Sequential swaps in a nanobody against an outer membrane lipoprotein-sorting protein

The target was the outer membrane lipoprotein-sorting protein from Chthonomonas, of which the sequence shown may be a single domain. Residues are numbered sequentially along each chain.

Target sequence: MQKSFQKWLIGGLAASGLVLCISSRAQTATQILNRVIQRYTALHSYEASYLMTEQVGQMGQLQLKMTLKSIPKERKVYVVTEPTGSGTGQLAMGAAFAQTESVSDGKDVYIYYKALNSYMKRSLQDTTTQFGGLGQFAGGIVDINQLKKLGAKLKLLPSSSFAGHPTYVILMTLHAPQPGVPPVSTKIYIDKATYKVLGSVSLVQAQGLAVTTTMKLLSEKLNPDLPESIFHFTPPPGAKEVQGMPGMTTVGPPQIGAPPQNTKP

Starting nanobody sequence: QVKLQESGGGLVQPGESLTLSCAVSVRFFGNNTMGWYRQAPGKQREMVASISSYGLTSYLDSVKGRFTVSRDNTKNTVKLQMNSLKPEDTAIYYCNAIQYFPLFTDNYWGQGTQVTVSS

Everything said here about structure and binding was computed, not measured.

The first candidate carried methionine in place of Leu103, in the binder's third CDR. Computational scoring against the target placed it below the best design so far, which at this point was the starting design. Leu103 had packed against the target's Val77, Ser102, Val103, Ser104, Val109 and Leu134. Methionine kept only Val77, Ser102 and Val109, along with the backbone hydrogen bond to Gly132. Both side chains are nonpolar, so the longer, more flexible one presumably filled this site less well. The starting design was retained.

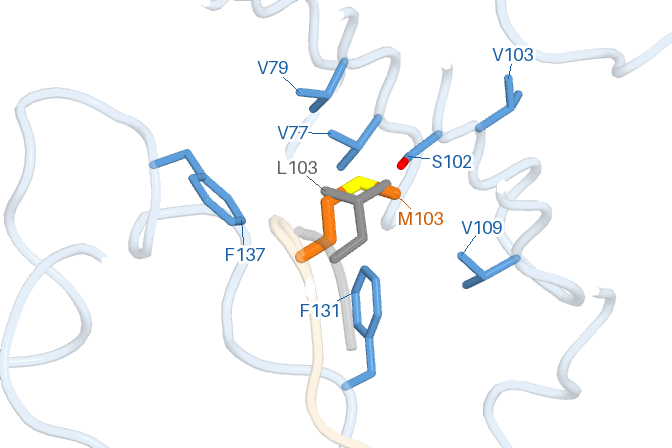
Leucine (gray) and methionine (orange) at binder position 103, with target residues including Val77, Ser102, Val103 and Val109 in blue. These views use one predicted model apiece and draw its polar contacts as dashes; a bond that most other predictions lack is treated as absent in the text.

The next candidate had tryptophan in place of Asp106, also in the third CDR. The predicted consequence was strongly weakened binding. Asp106 had formed a salt bridge with the target's Arg122 and a hydrogen bond to its Thr129. With tryptophan the model gave no reliable placement, so no new contacts could be read. A neutral side chain cannot replace the salt bridge, which probably explains part of the loss. Asp106 stayed.

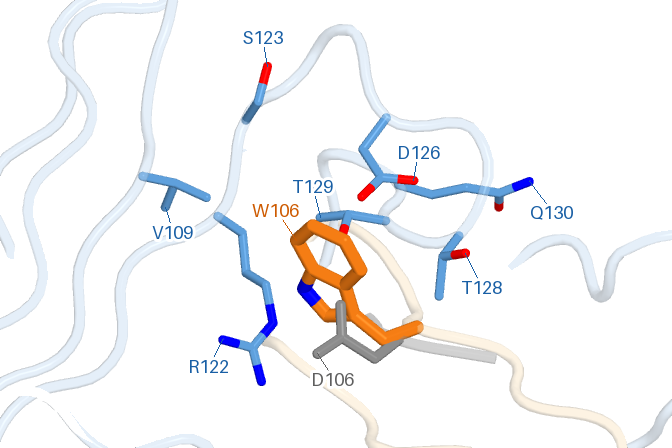
Tryptophan in place of Asp106, laid onto the earlier design's pose, near the target's Arg122 and Thr129.

Two swaps were then made together: glycine in place of Asn31 in the first CDR, and isoleucine in place of Leu56 in the second. Introducing them into the binder increased its predicted affinity for the target. Asn31 had only grazed the target's Thr250 and Gln255, and Gly31 made no steady contact. Ile56 kept Leu209, lost Ala206 and gained Pro182. Elsewhere, Phe29 lost Met120 and Tyr37 lost Asn262. These contacts do not clearly explain the gain, nor show which swap produced it. Both were carried forward.

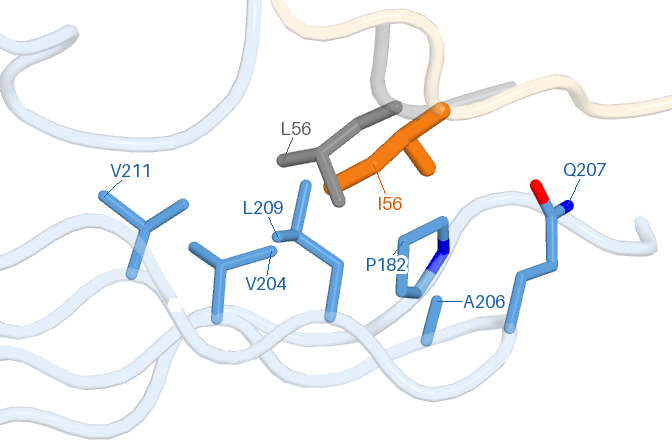
Isoleucine in place of Leu56, near the target's Pro182, Ala206 and Leu209.

The following candidate combined tyrosine in place of Arg27, in the first CDR, with methionine in place of Phe101, in the third. Following these swaps, the target was expected to be bound worse than by the best design so far. Arg27 had made only slight contact with the target's Met245 and Gly247, whereas Tyr27 gained a backbone hydrogen bond with Met245. Met101 still packed on Ile111 and Met120, as Phe101 had. The loss of an aromatic ring at 101 may have mattered, but the contacts do not settle it. Neither swap was kept.

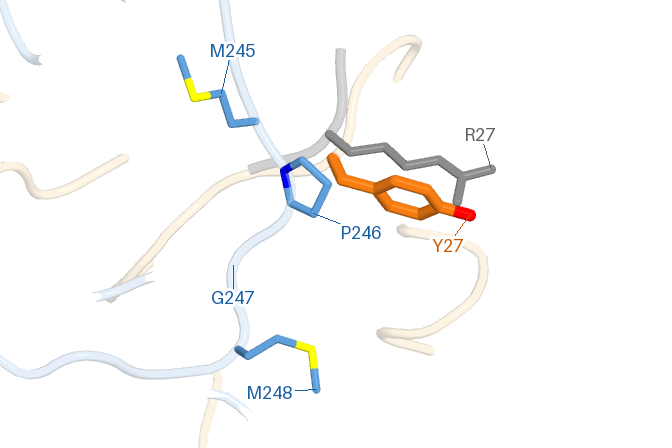
Tyrosine in place of Arg27, near the target's Met245, Pro246 and Gly247.

At position 58, in the second CDR, phenylalanine was placed where Ser58 had been. In terms of binding the target, this swap presumably made the binder far inferior to the best design so far. The serine side chain had hydrogen-bonded to the backbone of the target's Gly180 and packed on Val181. Phenylalanine packed on Pro182 instead, the pose shifted, and the binder's Pro102 lost its backbone hydrogen bond with Leu134. The bulk of the new ring was probably the difficulty. Ser58 was retained.

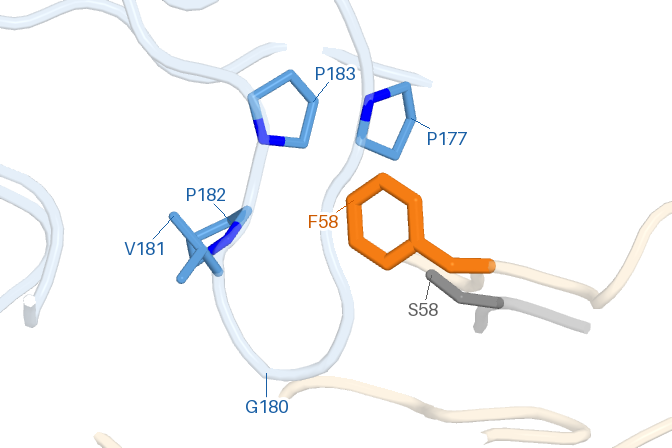
Phenylalanine in place of Ser58, near the target's Gly180, Val181 and Pro182.

Position 103 was then revisited, with isoleucine in place of Leu103. Benchmarked against the best design so far, this variant was predicted to rank higher for binding. Isoleucine kept the target's Val77, Val79, Ser102 and Val103 and the backbone hydrogen bond with Gly132. It gave up Leu134 and gained Ser104 and Val109. Leucine and isoleucine are alike in size and polarity, so the benefit probably came from shape. Ile103 was carried forward.

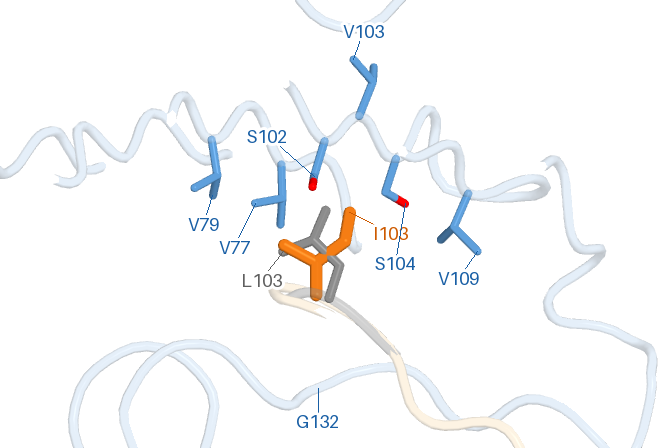
Isoleucine in place of Leu103, near the target's Val77, Val79, Val103 and Val109.

The next pair, both in the third CDR, was tyrosine in place of Phe101 and glutamine in place of Ile103. Computational scoring against the target placed it far below the best design so far. Tyr101 kept Ile111 and Met120, and added Tyr113 and a hydrogen bond to the backbone of Met245. Gln103 kept Ser102 and Val109 and reached Phe131, but lost Val77, Val79, Val103, Ser104 and the backbone hydrogen bond with Gly132. A polar side chain probably suited this valine-rich site poorly, although the pair was not separated. Both swaps were dropped.

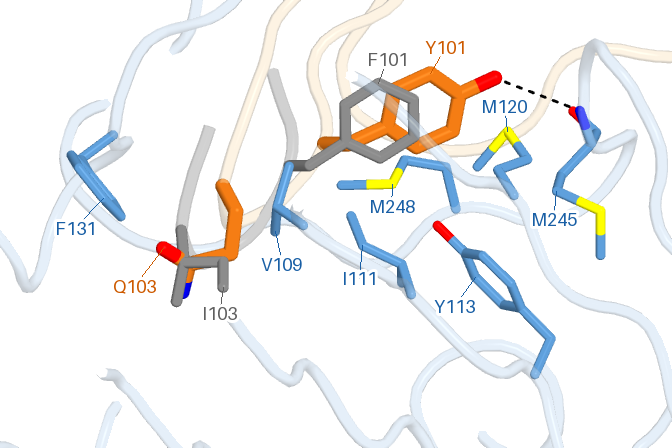
Tyrosine in place of Phe101 and glutamine in place of Ile103, near the target's Val109, Ile111, Met120 and Met245.

Another candidate had glycine in place of Phe29, in the first CDR, and asparagine in place of Ser53, in the second. The predicted consequence was strengthened binding. Phe29 had packed on the target's Phe97, Tyr113 and Met245, while Gly29 only brushed Met245 and Thr249. Position 53 touched the target lightly before and after, first at Gln255 and then at Thr250. Elsewhere, Tyr54 gained Leu91, Ile98 gained Pro260 and Trp109 gained Asn262, while Ile103 lost Val109. Losing the bulky ring may have let the binder resettle, but the swaps were not tested apart. Both were carried forward.

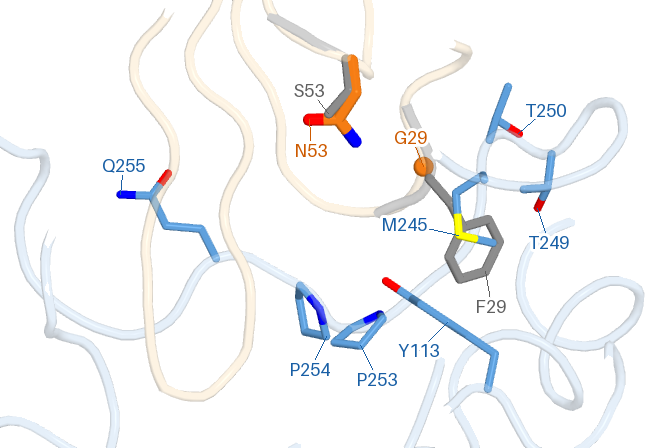
Glycine in place of Phe29 and asparagine in place of Ser53, near the target's Tyr113, Met245, Thr250 and Gln255.

Aspartate was next tried in place of Asn107, in the third CDR. Introducing it into the binder decreased its predicted affinity for the target. The backbone hydrogen bond with the target's Thr128 survived, but the side chain's hydrogen bond to Asn262 was lost. Tyr54 also lost the target's Glu54 and Leu91, and Ile98 lost Pro260, while Ile103 regained Val109. Replacing a neutral amide with a negative charge was probably unfavorable here. Asn107 stayed.

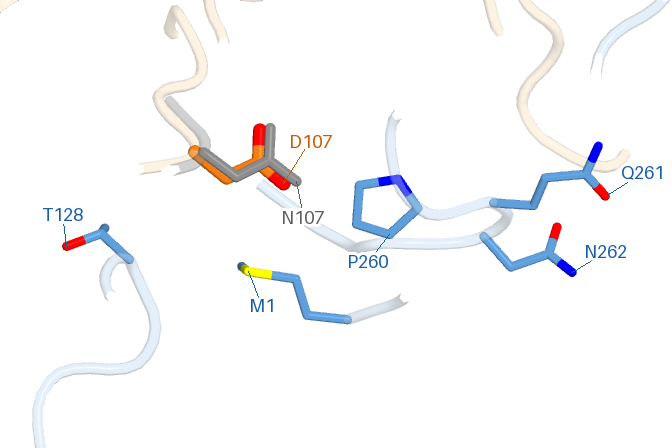
Aspartate in place of Asn107, near the target's Thr128 and Asn262.

Then came asparagine in place of Tyr59, in the second CDR, together with valine in place of Phe101. Following these swaps, the target was expected to be bound worse than by the best design so far. Tyr59 had shared a backbone hydrogen bond with the target's Gly180, and Asn59 only skimmed Gly180 and Pro179. Val101 kept Ile111 but lost Met120, plausibly because it is smaller than phenylalanine. The two effects cannot be separated, and neither swap was kept.

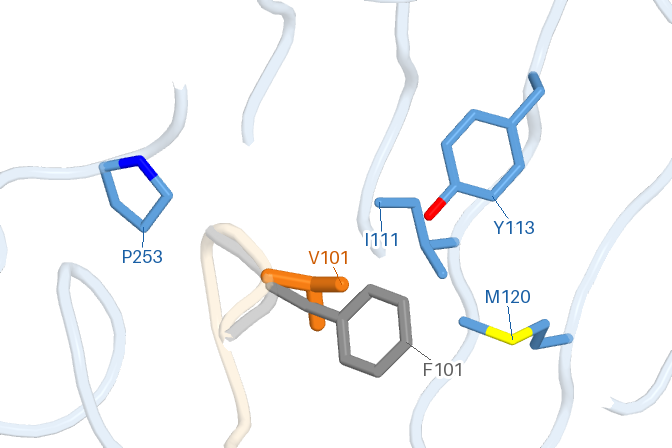
Valine in place of Phe101, near the target's Ile111 and Met120.

A further third-CDR pair put methionine in place of Tyr100 and glutamine in place of Pro102. In terms of binding the target, these swaps presumably made the binder inferior to the best design so far. Met100 kept Gln255 but lost the target's Pro259 and Pro260. Gln102 kept the backbone hydrogen bond with Leu134 and gained hydrogen bonds to Thr81, Thr100 and Ser102, yet lost its packing on Ile111 and Pro253. The new polar contacts probably did not repay the lost nonpolar ones. Both original residues stayed.

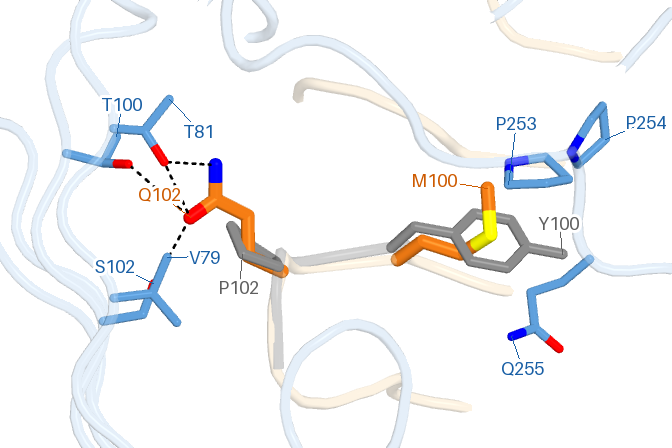
Methionine in place of Tyr100 and glutamine in place of Pro102, near the target's Thr81, Ser102, Pro253 and Gln255.

Isoleucine in place of Val26, in the first CDR, was combined with lysine in place of Asp106. Benchmarked against the best design so far, this variant was predicted to rank far lower for binding. Ile26 packed on the target's Gln243 and Gly244 just as valine had. Lys106 lost the salt bridge with Arg122 and the hydrogen bond to Thr129, bonding instead to the backbones of Ser123 and Gln125. Placing a positive charge near Arg122 was probably costly. Neither swap was kept.

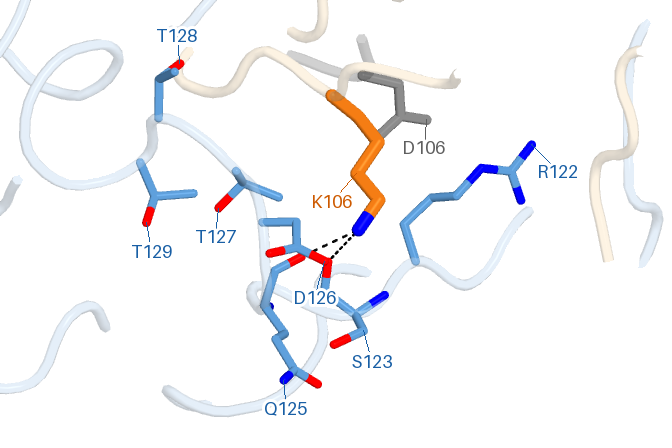
Lysine in place of Asp106, near the target's Arg122, Ser123, Gln125 and Thr129.

Position 58 was tested again, with asparagine in place of Ser58. Computational scoring against the target placed it about level with the best design so far. Asparagine still packed on the target's Val181 and Pro182 but lost the hydrogen bond to the backbone of Gly180. That bond therefore seems to have contributed little, and a modest polar side chain was apparently tolerated. With no gain predicted, Ser58 was retained.

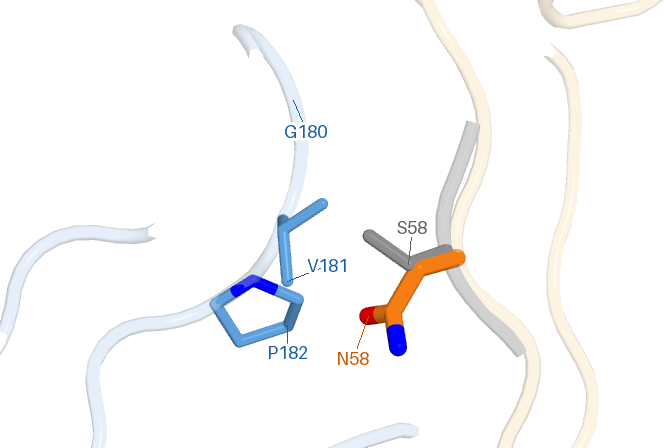
Asparagine in place of Ser58, near the target's Gly180, Val181 and Pro182.

Glutamate was then placed where Tyr108 had been, near the end of the third CDR. The predicted consequence was weakened binding. Tyr108 had hydrogen-bonded to the target's Arg122 and packed on Thr128; glutamate kept only Thr128. The pose shifted, and Arg27 lost its backbone hydrogen bond with Met245. Despite its opposite charge, glutamate made no modelled contact with Arg122, and the loss of tyrosine's bond there probably hurt. Tyr108 stayed.

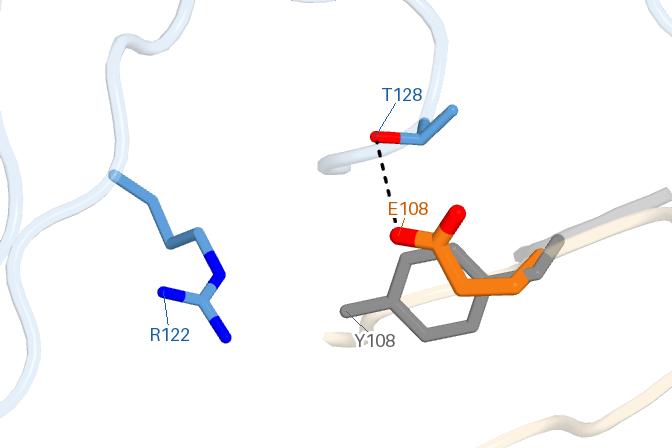
Glutamate in place of Tyr108, near the target's Arg122 and Thr128.

The next candidate tested position 102 alone, with arginine in place of Pro102. Introducing it into the binder decreased its predicted affinity for the target. Arginine kept the backbone hydrogen bond with the target's Leu134, packed on Met66 and bonded to the backbone of Val251, but lost Ile111 and Pro253. Tyr54 also lost Glu54 and Leu91. A charged side chain was probably a poor substitute for proline's nonpolar contacts. Pro102 was retained.

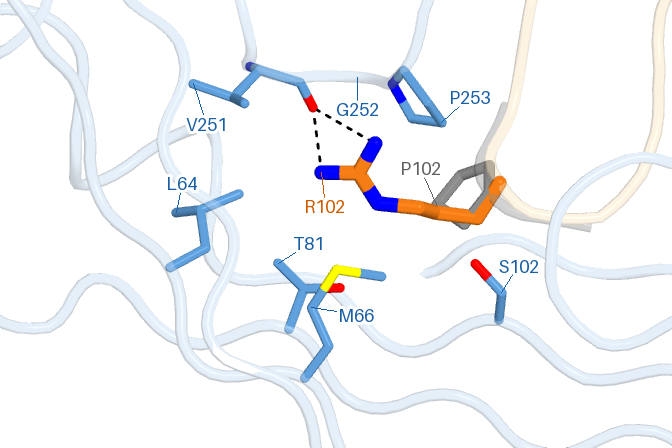
Arginine in place of Pro102, near the target's Met66, Val251 and Pro253.

Phenylalanine in place of Tyr100 was paired with glycine in place of Asp106. Following these swaps, the target was expected to be bound far worse than by the best design so far. Tyr100 had packed on the target's Gln255, Pro259 and Pro260, and Asp106 had held Arg122 and Thr129. The model no longer settled on a dependable pose. Glycine has no side chain with which to form the salt bridge, a likely contributor, though the pair was not separated. Neither swap was kept.

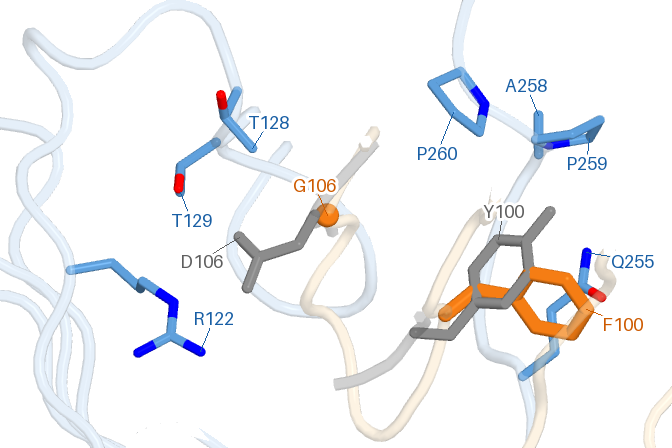
Phenylalanine in place of Tyr100 and glycine in place of Asp106, laid onto the earlier design's pose, near the target's Arg122, Thr129, Gln255 and Pro259.

The overall best design was therefore the one carrying Gly29, Gly31, Asn53, Ile56 and Ile103. It was predicted to bind far better than the starting design, with a confidently modelled interface.

Final nanobody sequence: QVKLQESGGGLVQPGESLTLSCAVSVRFGGGNTMGWYRQAPGKQREMVASISNYGITSYLDSVKGRFTVSRDNTKNTVKLQMNSLKPEDTAIYYCNAIQYFPIFTDNYWGQGTQVTVSS

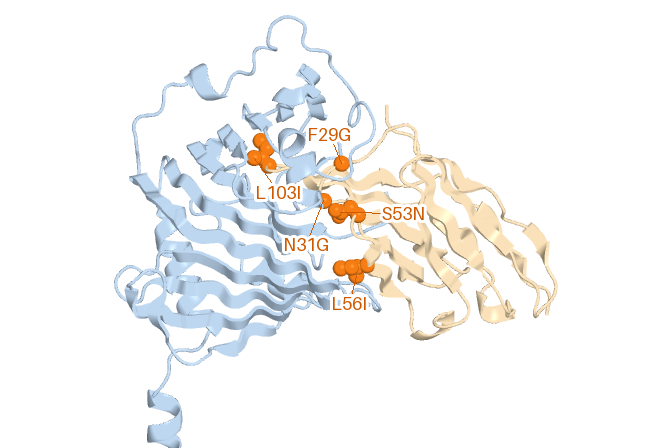
The whole final complex, with the target in pale blue, the binder in pale orange and the side chains that differ from the start as orange spheres.

For this target, the predictions favored a binder that relies chiefly on its third CDR. Position 103 called for a compact nonpolar side chain, with isoleucine preferred to leucine and leucine to methionine; glutamine fared badly, though only in a pair. Position 106 called for aspartate opposite the target's Arg122, since every candidate without it was predicted to be far worse, although only tryptophan was tested alone. Proline suited position 102 better than arginine, and probably better than glutamine. Asn107 and Tyr108 were each worth keeping, and an acidic residue was unfavorable at either. Phe101 and Tyr100 also appeared worth keeping, but their replacements were tested only alongside other swaps.

In the second CDR, position 58 accepted serine or asparagine but not bulky phenylalanine. Isoleucine at 56 and asparagine at 53 each arrived with a glycine in the first CDR, at 31 and 29 respectively, so their separate merits remain open. Tyr54 and Phe104 made broad modelled contacts but were never varied. Overall, the predictions favored nonpolar side chains against the target's valine-rich patch and a negative charge facing Arg122, and advised against polar replacements in the former and loss of charge at the latter.